# Fitting a nanobody to a helix-turn-helix protein

How can a binder grip a surface that mixes charged side chains, small hydrophobic groups and exposed backbone? That is the problem at this site on an HTH cro/C1-type domain-containing protein, where two helical stretches and their neighboring loops offer all three. Polar groups that lose their water need new partners, while nonpolar ones need a close fit.

Target: MDWQKLLKEIYASGLTQKEMAKKLGVSQPWVNAVLQGRRGKKVSFDIGMAIKSLHETVKVKKIKQITYE

Starting nanobody: QVQLVESGGGLVQAGGSLRLSCAASRRIDDFSVMAWFRQAPGKEREFVAKIFVSVGVTTYGDSVKGRFTISRDNAEYLVYLQMDSLKPEDTAVYYCAAGYYVDGGSPVSRYKYWGQGTQVTVSS

Predicted starting complex, target first:
Amino acid sequence: MDWQKLLKEIYASGLTQKEMAKKLGVSQPWVNAVLQGRRGKKVSFDIGMAIKSLHETVKVKKIKQITYE
Amino acid sequence: QVQLVESGGGLVQAGGSLRLSCAASRRIDDFSVMAWFRQAPGKEREFVAKIFVSVGVTTYGDSVKGRFTISRDNAEYLVYLQMDSLKPEDTAVYYCAAGYYVDGGSPVSRYKYWGQGTQVTVSS
């Protein structure tokens, strides 16, 4: 799983790194380190599921917004 | 100051069901994770279930998978533990916990706030 890619897509949805950290149960420096490629090769099962879920949530919102334009 | 208060414990027959509630003194959206732990006499505190509050992801201890369900109330202040198919081995004090940072697993030390516990007793 490419966690950097998923976090970059979540960040592009408009969430701040602080908001991402809170929603994922991680520190803001951890979010920044993954976005910069310094961390994120391994994540715990729980955090990985949270990343996937948040990513799906922001992807669904983007699809709905496009549909209503 | 954060307070967590459990309720809903009691005596129930094996095979029965019980629902625990955890009331928080602030909006649960202020936390990253909320969880249930339990402790039987003479045993270490055991992880039961957790929920990542914002995204709704849930995980469970192996001994309760398929029988217990953690959920949150959309009314902002409550987390529940629905316990079905109860066994005598589920007898314990059940604790609600909340935190802002968790790494893998569910170590007790990662939760900043704890309730006082509620007793669940499952009779055969």

All structures and binding outcomes here are computed predictions, not measurements. Residues are numbered sequentially along each chain, without an antibody numbering scheme. Each round alters the best design so far, called the incumbent. Swapped residues always belong to the binder, whose three binding loops are CDR1, CDR2 and CDR3.

## Round 1

Q: In CDR1, Asp30 and Phe31 graze target Lys22, while CDR3's Tyr100 brushes target Gly25 and Val26. What comes of Asp30→Glu, Phe31→Tyr and Tyr100→Ser?

A: The variant scores below the starting design and has no reliable pose. These residues may help shape their loops despite their light contacts, but no single swap can be blamed.

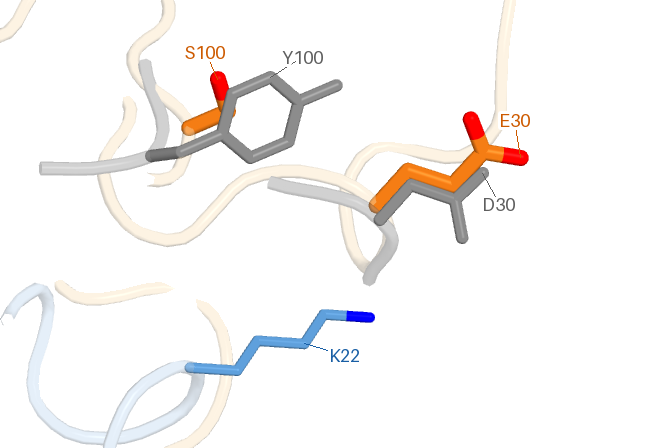
Asp30→Glu and Tyr100→Ser with target Lys22, showing old side chains in gray, new ones in orange and target residues in blue. The close-ups each come from a single predicted structure, whose polar contacts are dashed; the text follows the consensus of the predictions, so the two can differ.

## Round 2

Q: CDR2's Lys50 forms a salt bridge with target Asp46, and Phe52 rests against target Leu24, Asp46 and Ala50. CDR3's Gly105 has no steady contact. How do Lys50→Gly, Phe52→Met and Gly105→Tyr fare?

A: They bring a predicted loss, with the binder's placement uncertain. Removing both a charge pair and a rigid aromatic face is a plausible cause, though tyrosine may also contribute.

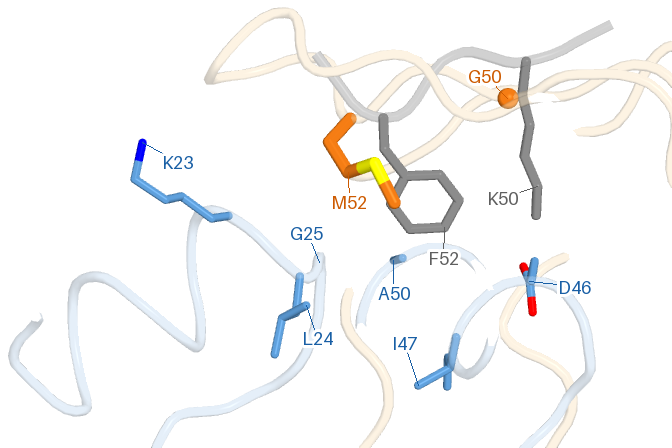
Phe52→Met and Lys50→Gly with target residues including Leu24, Asp46 and Ala50.

## Round 3

Q: Ser32 in CDR1 hydrogen-bonds to the backbone of target Lys22. What does Ser32→Ala do?

A: It scores below the incumbent, and no dependable pose emerges. Alanine is serine without the hydroxyl, so that group's hydrogen bond probably helps anchor CDR1.

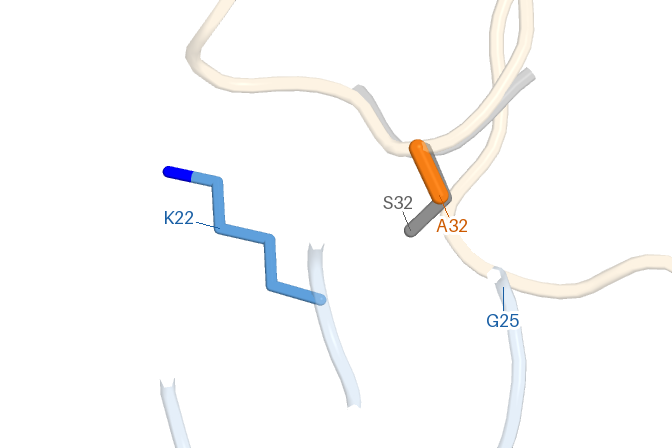
Ser32→Ala with target Lys22 and Gly25.

## Round 4

Q: Tyr100 in CDR3 only skims target Gly25 and Val26. What follows from Tyr100→Arg?

A: A predicted loss follows, again without a trustworthy pose. Such faint contacts do not explain it. Since the serine variant also suffers, the ring may support the loop itself.

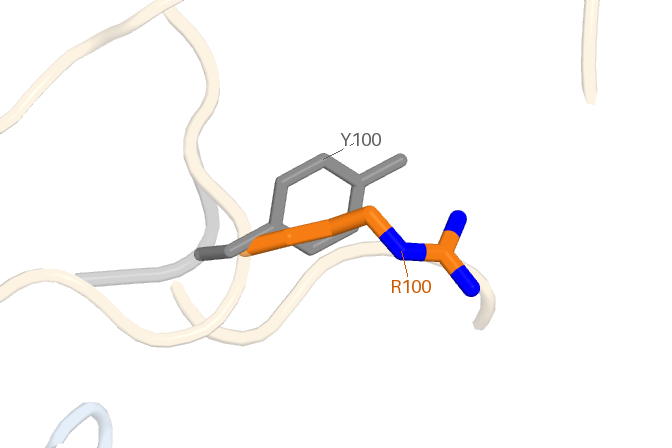
Tyr100→Arg, with no target residue close enough to draw.

## Round 5

Q: In CDR3, Tyr101 leans on target Val26, Val102 shares a backbone hydrogen bond with target Gly25, and Asp103 has no steady partner. What about Tyr101→Asn, Val102→Ile and Asp103→Glu?

A: This trio scores above the incumbent and replaces it. Asn101 still meets Val26, while Ile102 keeps the backbone bond and adds contact with target Ile47. Glu103 lies against target Val26, Trp30 and Ile47. An extra carbon at both 102 and 103 may help reach this hydrophobic patch, although the swaps' shares are not separated here.

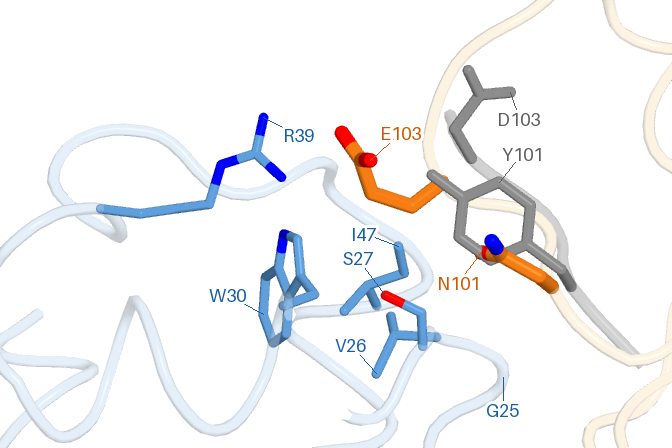
Asp103→Glu and Tyr101→Asn with target residues including Val26, Trp30 and Ile47.

## Round 6

Q: CDR3's Pro107 makes no lasting contact with the target. How does Pro107→Ala compare?

A: The result is a predicted gain, and the swap is kept. Ala107 has no steady contact either, so any benefit is presumably indirect. Releasing proline's backbone constraint may let the loop settle differently.

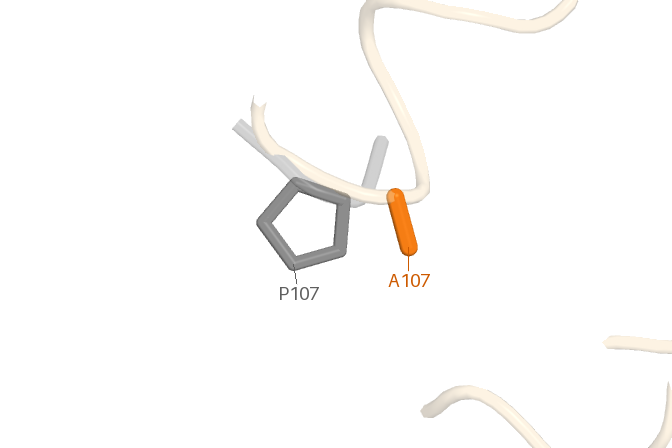
Pro107→Ala, with no target residue within drawing range.

## Round 7

Q: Asp30 and Phe31 lightly touch target Lys22, and Glu103 now contacts target Val26 and Trp30. What happens with Asp30→Tyr, Phe31→Trp and Glu103→Leu?

A: The design scores far below the incumbent and cannot be placed with confidence. Larger rings could distort CDR1, or branched leucine could fit poorly where flexible glutamate lies. Added hydrophobic bulk is no guarantee of a better fit.

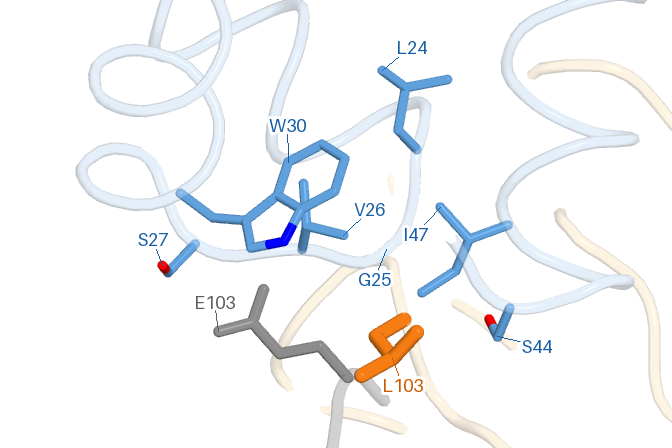
Glu103→Leu, laid onto the earlier design's pose, with target residues including Val26, Trp30 and Ile47.

## Round 8

Q: CDR1's Asp29 has a backbone hydrogen bond to target Lys22, Glu103 meets target Val26 and Trp30, and CDR3's Lys112 lacks a steady contact. Where do Asp29→Ser, Glu103→Asp and Lys112→Ala lead?

A: They lead to a predicted loss. Ser29 preserves the bond, and Ala112 stays uninvolved. Asp103 gives up both contacts for a backbone hydrogen bond with target Gly25. Elsewhere, Phe52 reaches target Ile47 and Asn101 reaches target Ser27. These additions apparently fail to compensate, perhaps for the shorter side chain at 103.

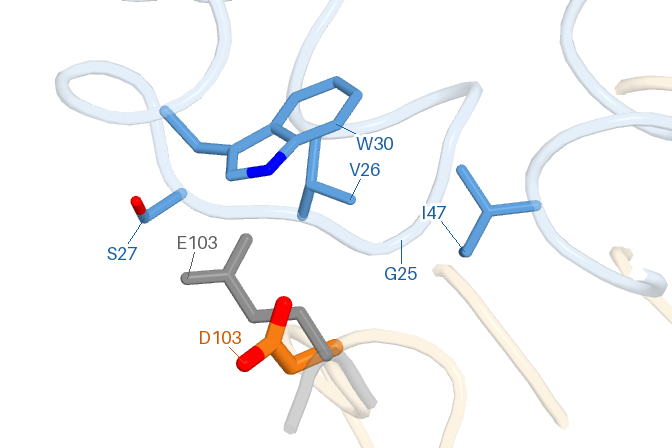
Glu103→Asp with target residues including Gly25, Val26 and Trp30.

## Round 9

Q: Asn101 in CDR3 sits against target Val26. What is the effect of Asn101→Gly?

A: The predicted loss is large, and the pose becomes unreliable. Both tyrosine and asparagine supply a side chain for Val26 to rest on. Glycine offers none and probably loosens the loop as well.

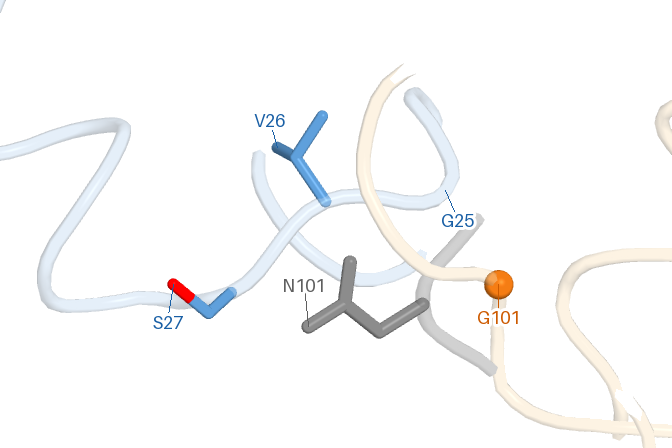
Asn101→Gly with target Gly25, Val26 and Ser27.

## Round 10

Q: Glu103 touches target Val26 and Trp30. How does Glu103→Asp fare alone?

A: It scores below the incumbent. Asp103 again trades those contacts for a backbone bond with target Gly25. Phe52 gains target Ile47, while binder Ser54 loses a hydrogen bond the incumbent makes to target Lys23. With charge unchanged, glutamate's extra length is the likely advantage.

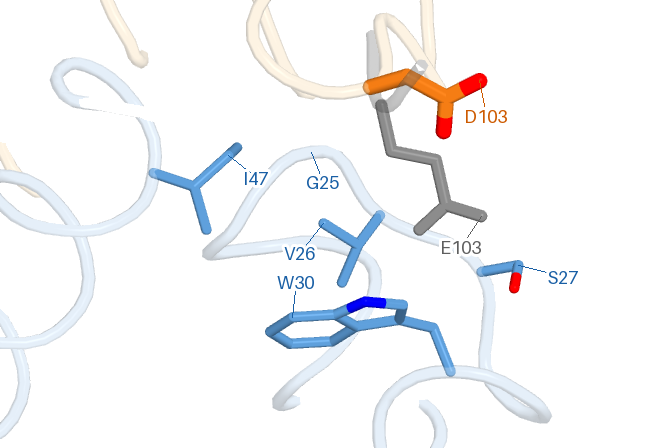
Glu103→Asp with target Gly25, Val26, Ser27, Trp30 and Ile47.

## Round 11

Q: Asp29 bonds through its backbone to target Lys22, while Ser106 and Val108 in CDR3 have no steady contacts. What results from Asp29→Asn, Ser106→Asn and Val108→Ala?

A: A predicted gain makes this the new incumbent. Asn29 retains the bond, and Asn106 and Ala108 still lack steady partners. Phe52 adds target Ile47, Asn101 adds target Ser27, and Glu103 gains a backbone bond with target Gly25 while leaving Trp30. Ser54's hydrogen bond to target Lys23 disappears. The loops seem to reseat, but similar shifts accompany the losses in rounds 8 and 10, so contacts alone do not explain the gain.

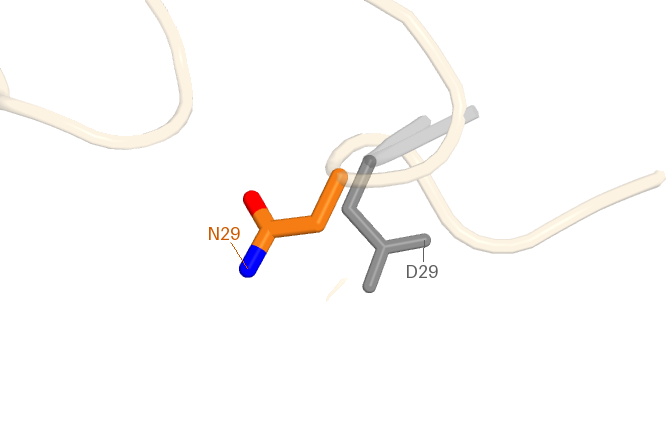
Asp29→Asn, with no target residue near enough to show.

## Round 12

Q: Asn29 has its backbone bond to target Lys22, and CDR2's Ser54 lies against target Lys23. In this incumbent, Gly105's backbone hydrogen-bonds to target Asp46. What do Asn29→Trp, Ser54→Asp and Gly105→His produce?

A: They produce a large predicted loss and no credible pose. Aspartate could in principle pair with Lys23, but any benefit is hidden. Crowding at 29 or 105, or the cost of burying a charge at 54, might be responsible.

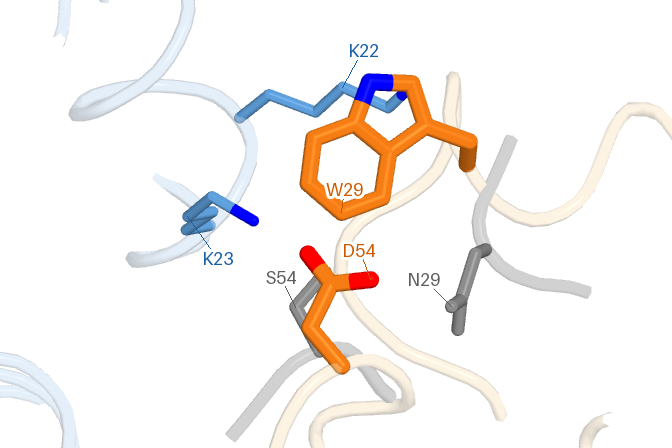
Ser54→Asp and Asn29→Trp, laid onto the earlier design's pose, with target Lys22 and Lys23.

## Round 13

Q: Asn29 bonds to target Lys22, Phe52 nestles among target Leu24, Asp46, Ile47 and Ala50, and Asn101 meets target Val26 and Ser27. How do Asn29→Asp, Phe52→Tyr and Asn101→Gly compare?

A: Together they score far below the incumbent. Asp29 keeps the backbone bond. Tyr52 gains a hydrogen bond to Asp46 but loses Ile47 and Ala50, and Gly101 merely grazes Gly25 and Val26. Binder Val55 loses its packing against target Ser53, and Gly105 its bond to Asp46. Given round 9, glycine at 101 is a likely cause, leaving tyrosine's own effect uncertain.

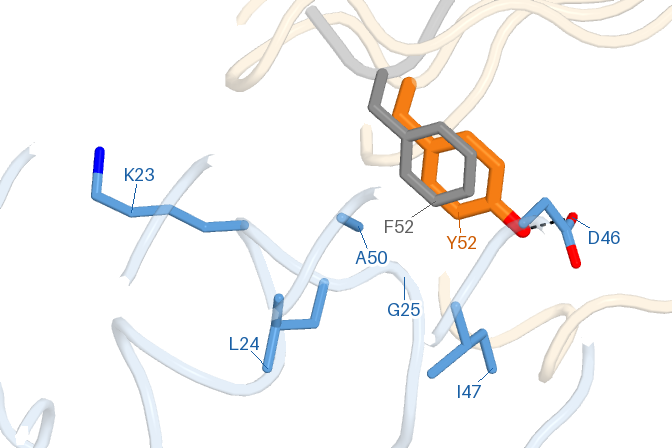
Phe52→Tyr with target residues including Leu24, Asp46, Ile47 and Ala50.

## Round 14

Q: Gly105 in CDR3 makes a backbone hydrogen bond to target Asp46. What does Gly105→Tyr do by itself?

A: The swap gives a predicted loss. Tyr105 holds no steady contact, and Val55 no longer presses against target Ser53, although Glu103 picks up target Val26. Glycine probably permits a close approach or backbone shape that larger residues disfavor.

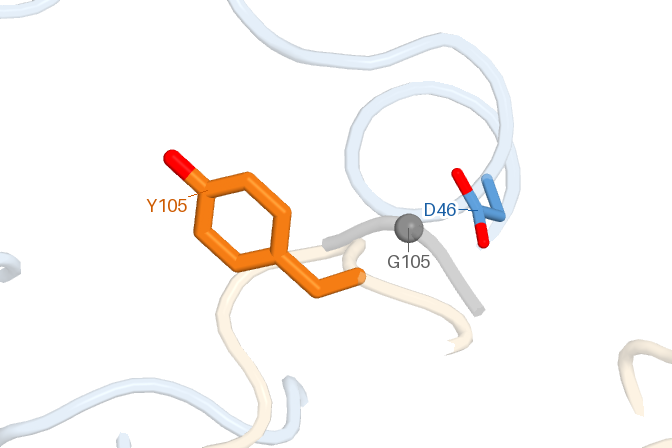
Gly105→Tyr with target Asp46.

## Round 15

Q: Ser32 bonds to target Lys22's backbone, and Tyr100 brushes target Gly25 and Val26. CDR2's Val55 contacts target Ala50, Ser53 and Leu54, with a backbone bond to Ser53. What comes of Ser32→Asn, Val55→Ala and Tyr100→Asn?

A: The variant falls far below the incumbent, with its pose unresolved. Positions 32 and 100 have each proved sensitive alone, and alanine would cover less of the target helix than valine. Any of the three could contribute.

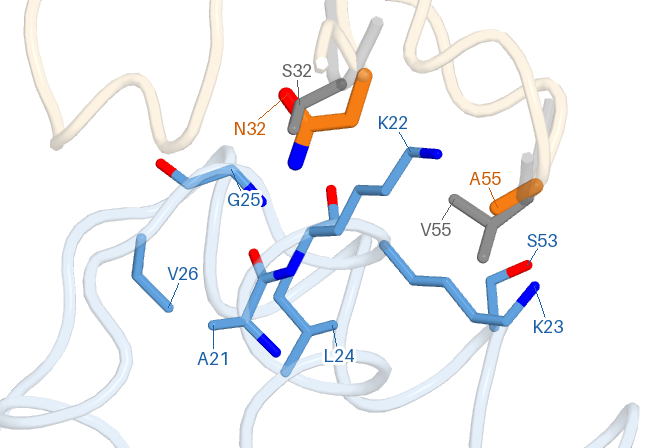
Val55→Ala and Ser32→Asn, laid onto the earlier design's pose, with target residues including Lys22 and Ser53.

## Round 16

Q: Phe31 skims target Lys22, CDR2's Thr59 lightly touches target Asp46 and Met49, and Gly105 bonds to Asp46. What follows from Phe31→Pro, Thr59→Val and Gly105→Arg?

A: A large predicted loss follows. Val59 settles against Asp46 and Ser54 regains its hydrogen bond to target Lys23, but neither Pro31 nor Arg105 holds a contact. Arginine forms no steady salt bridge to replace glycine's bond. That fits round 14, though proline may also distort CDR1, and valine puts a nonpolar group beside a charge.

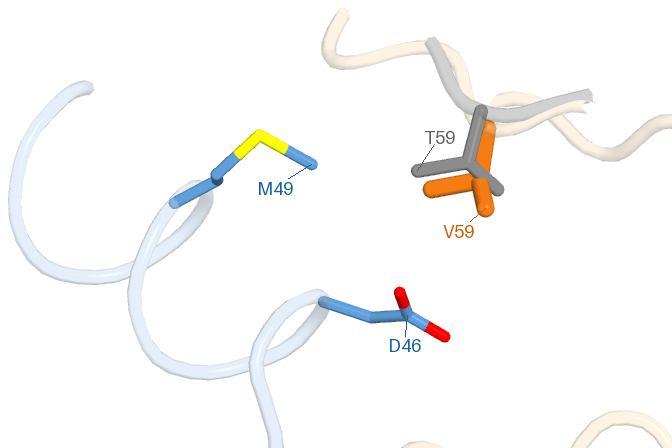
Thr59→Val with target Asp46 and Met49.

## What this target wants

The best design is the round 11 incumbent, which also carries the swaps from rounds 5 and 6. It scores far above the start, and its interface is predicted with confidence.

Final nanobody: QVQLVESGGGLVQAGGSLRLSCAASRRINDFSVMAWFRQAPGKEREFVAKIFVSVGVTTYGDSVKGRFTISRDNAEYLVYLQMDSLKPEDTAVYYCAAGYNIEGGNAASRYKYWGQGTQVTVSS

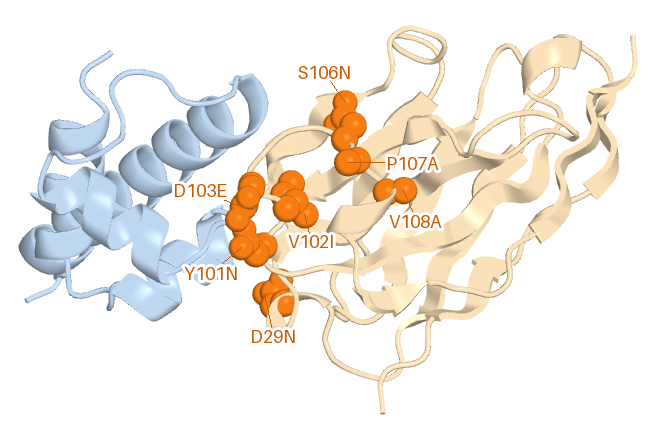
The whole final complex, with the target pale blue, the binder pale orange and side chains that differ from the start as orange spheres.

In CDR1, the predictions favor a small hydroxyl side chain, Ser32, for the backbone of target Lys22. Position 29 bonds through its own backbone, whether it is asparagine, aspartate or serine.

In CDR2, the favored design pairs Lys50's positive charge with target Asp46 and sets Phe52's ring among target Leu24, Ile47 and Ala50. Small Ser54 meets target Lys23, while hydrophobic Val55 and Val57 cover the helix from target Met49 to Leu54. None is swapped alone, so their individual importance remains inferred.

In CDR3, the predictions favor tyrosine at 100, a side chain at 101 against target Val26, and glutamate over aspartate at 103. The backbones of Ile102 and Glu103 bond to target Gly25, and Gly105's bonds to target Asp46. Alanine outscores proline at 107 without a steady target contact.

The predictions disfavor removing the hydroxyl at 32, placing arginine at 100 or glycine at 101, shortening 103 and adding bulk at 105. Combinations that alter Phe31 also score lower, though that position is never tested alone.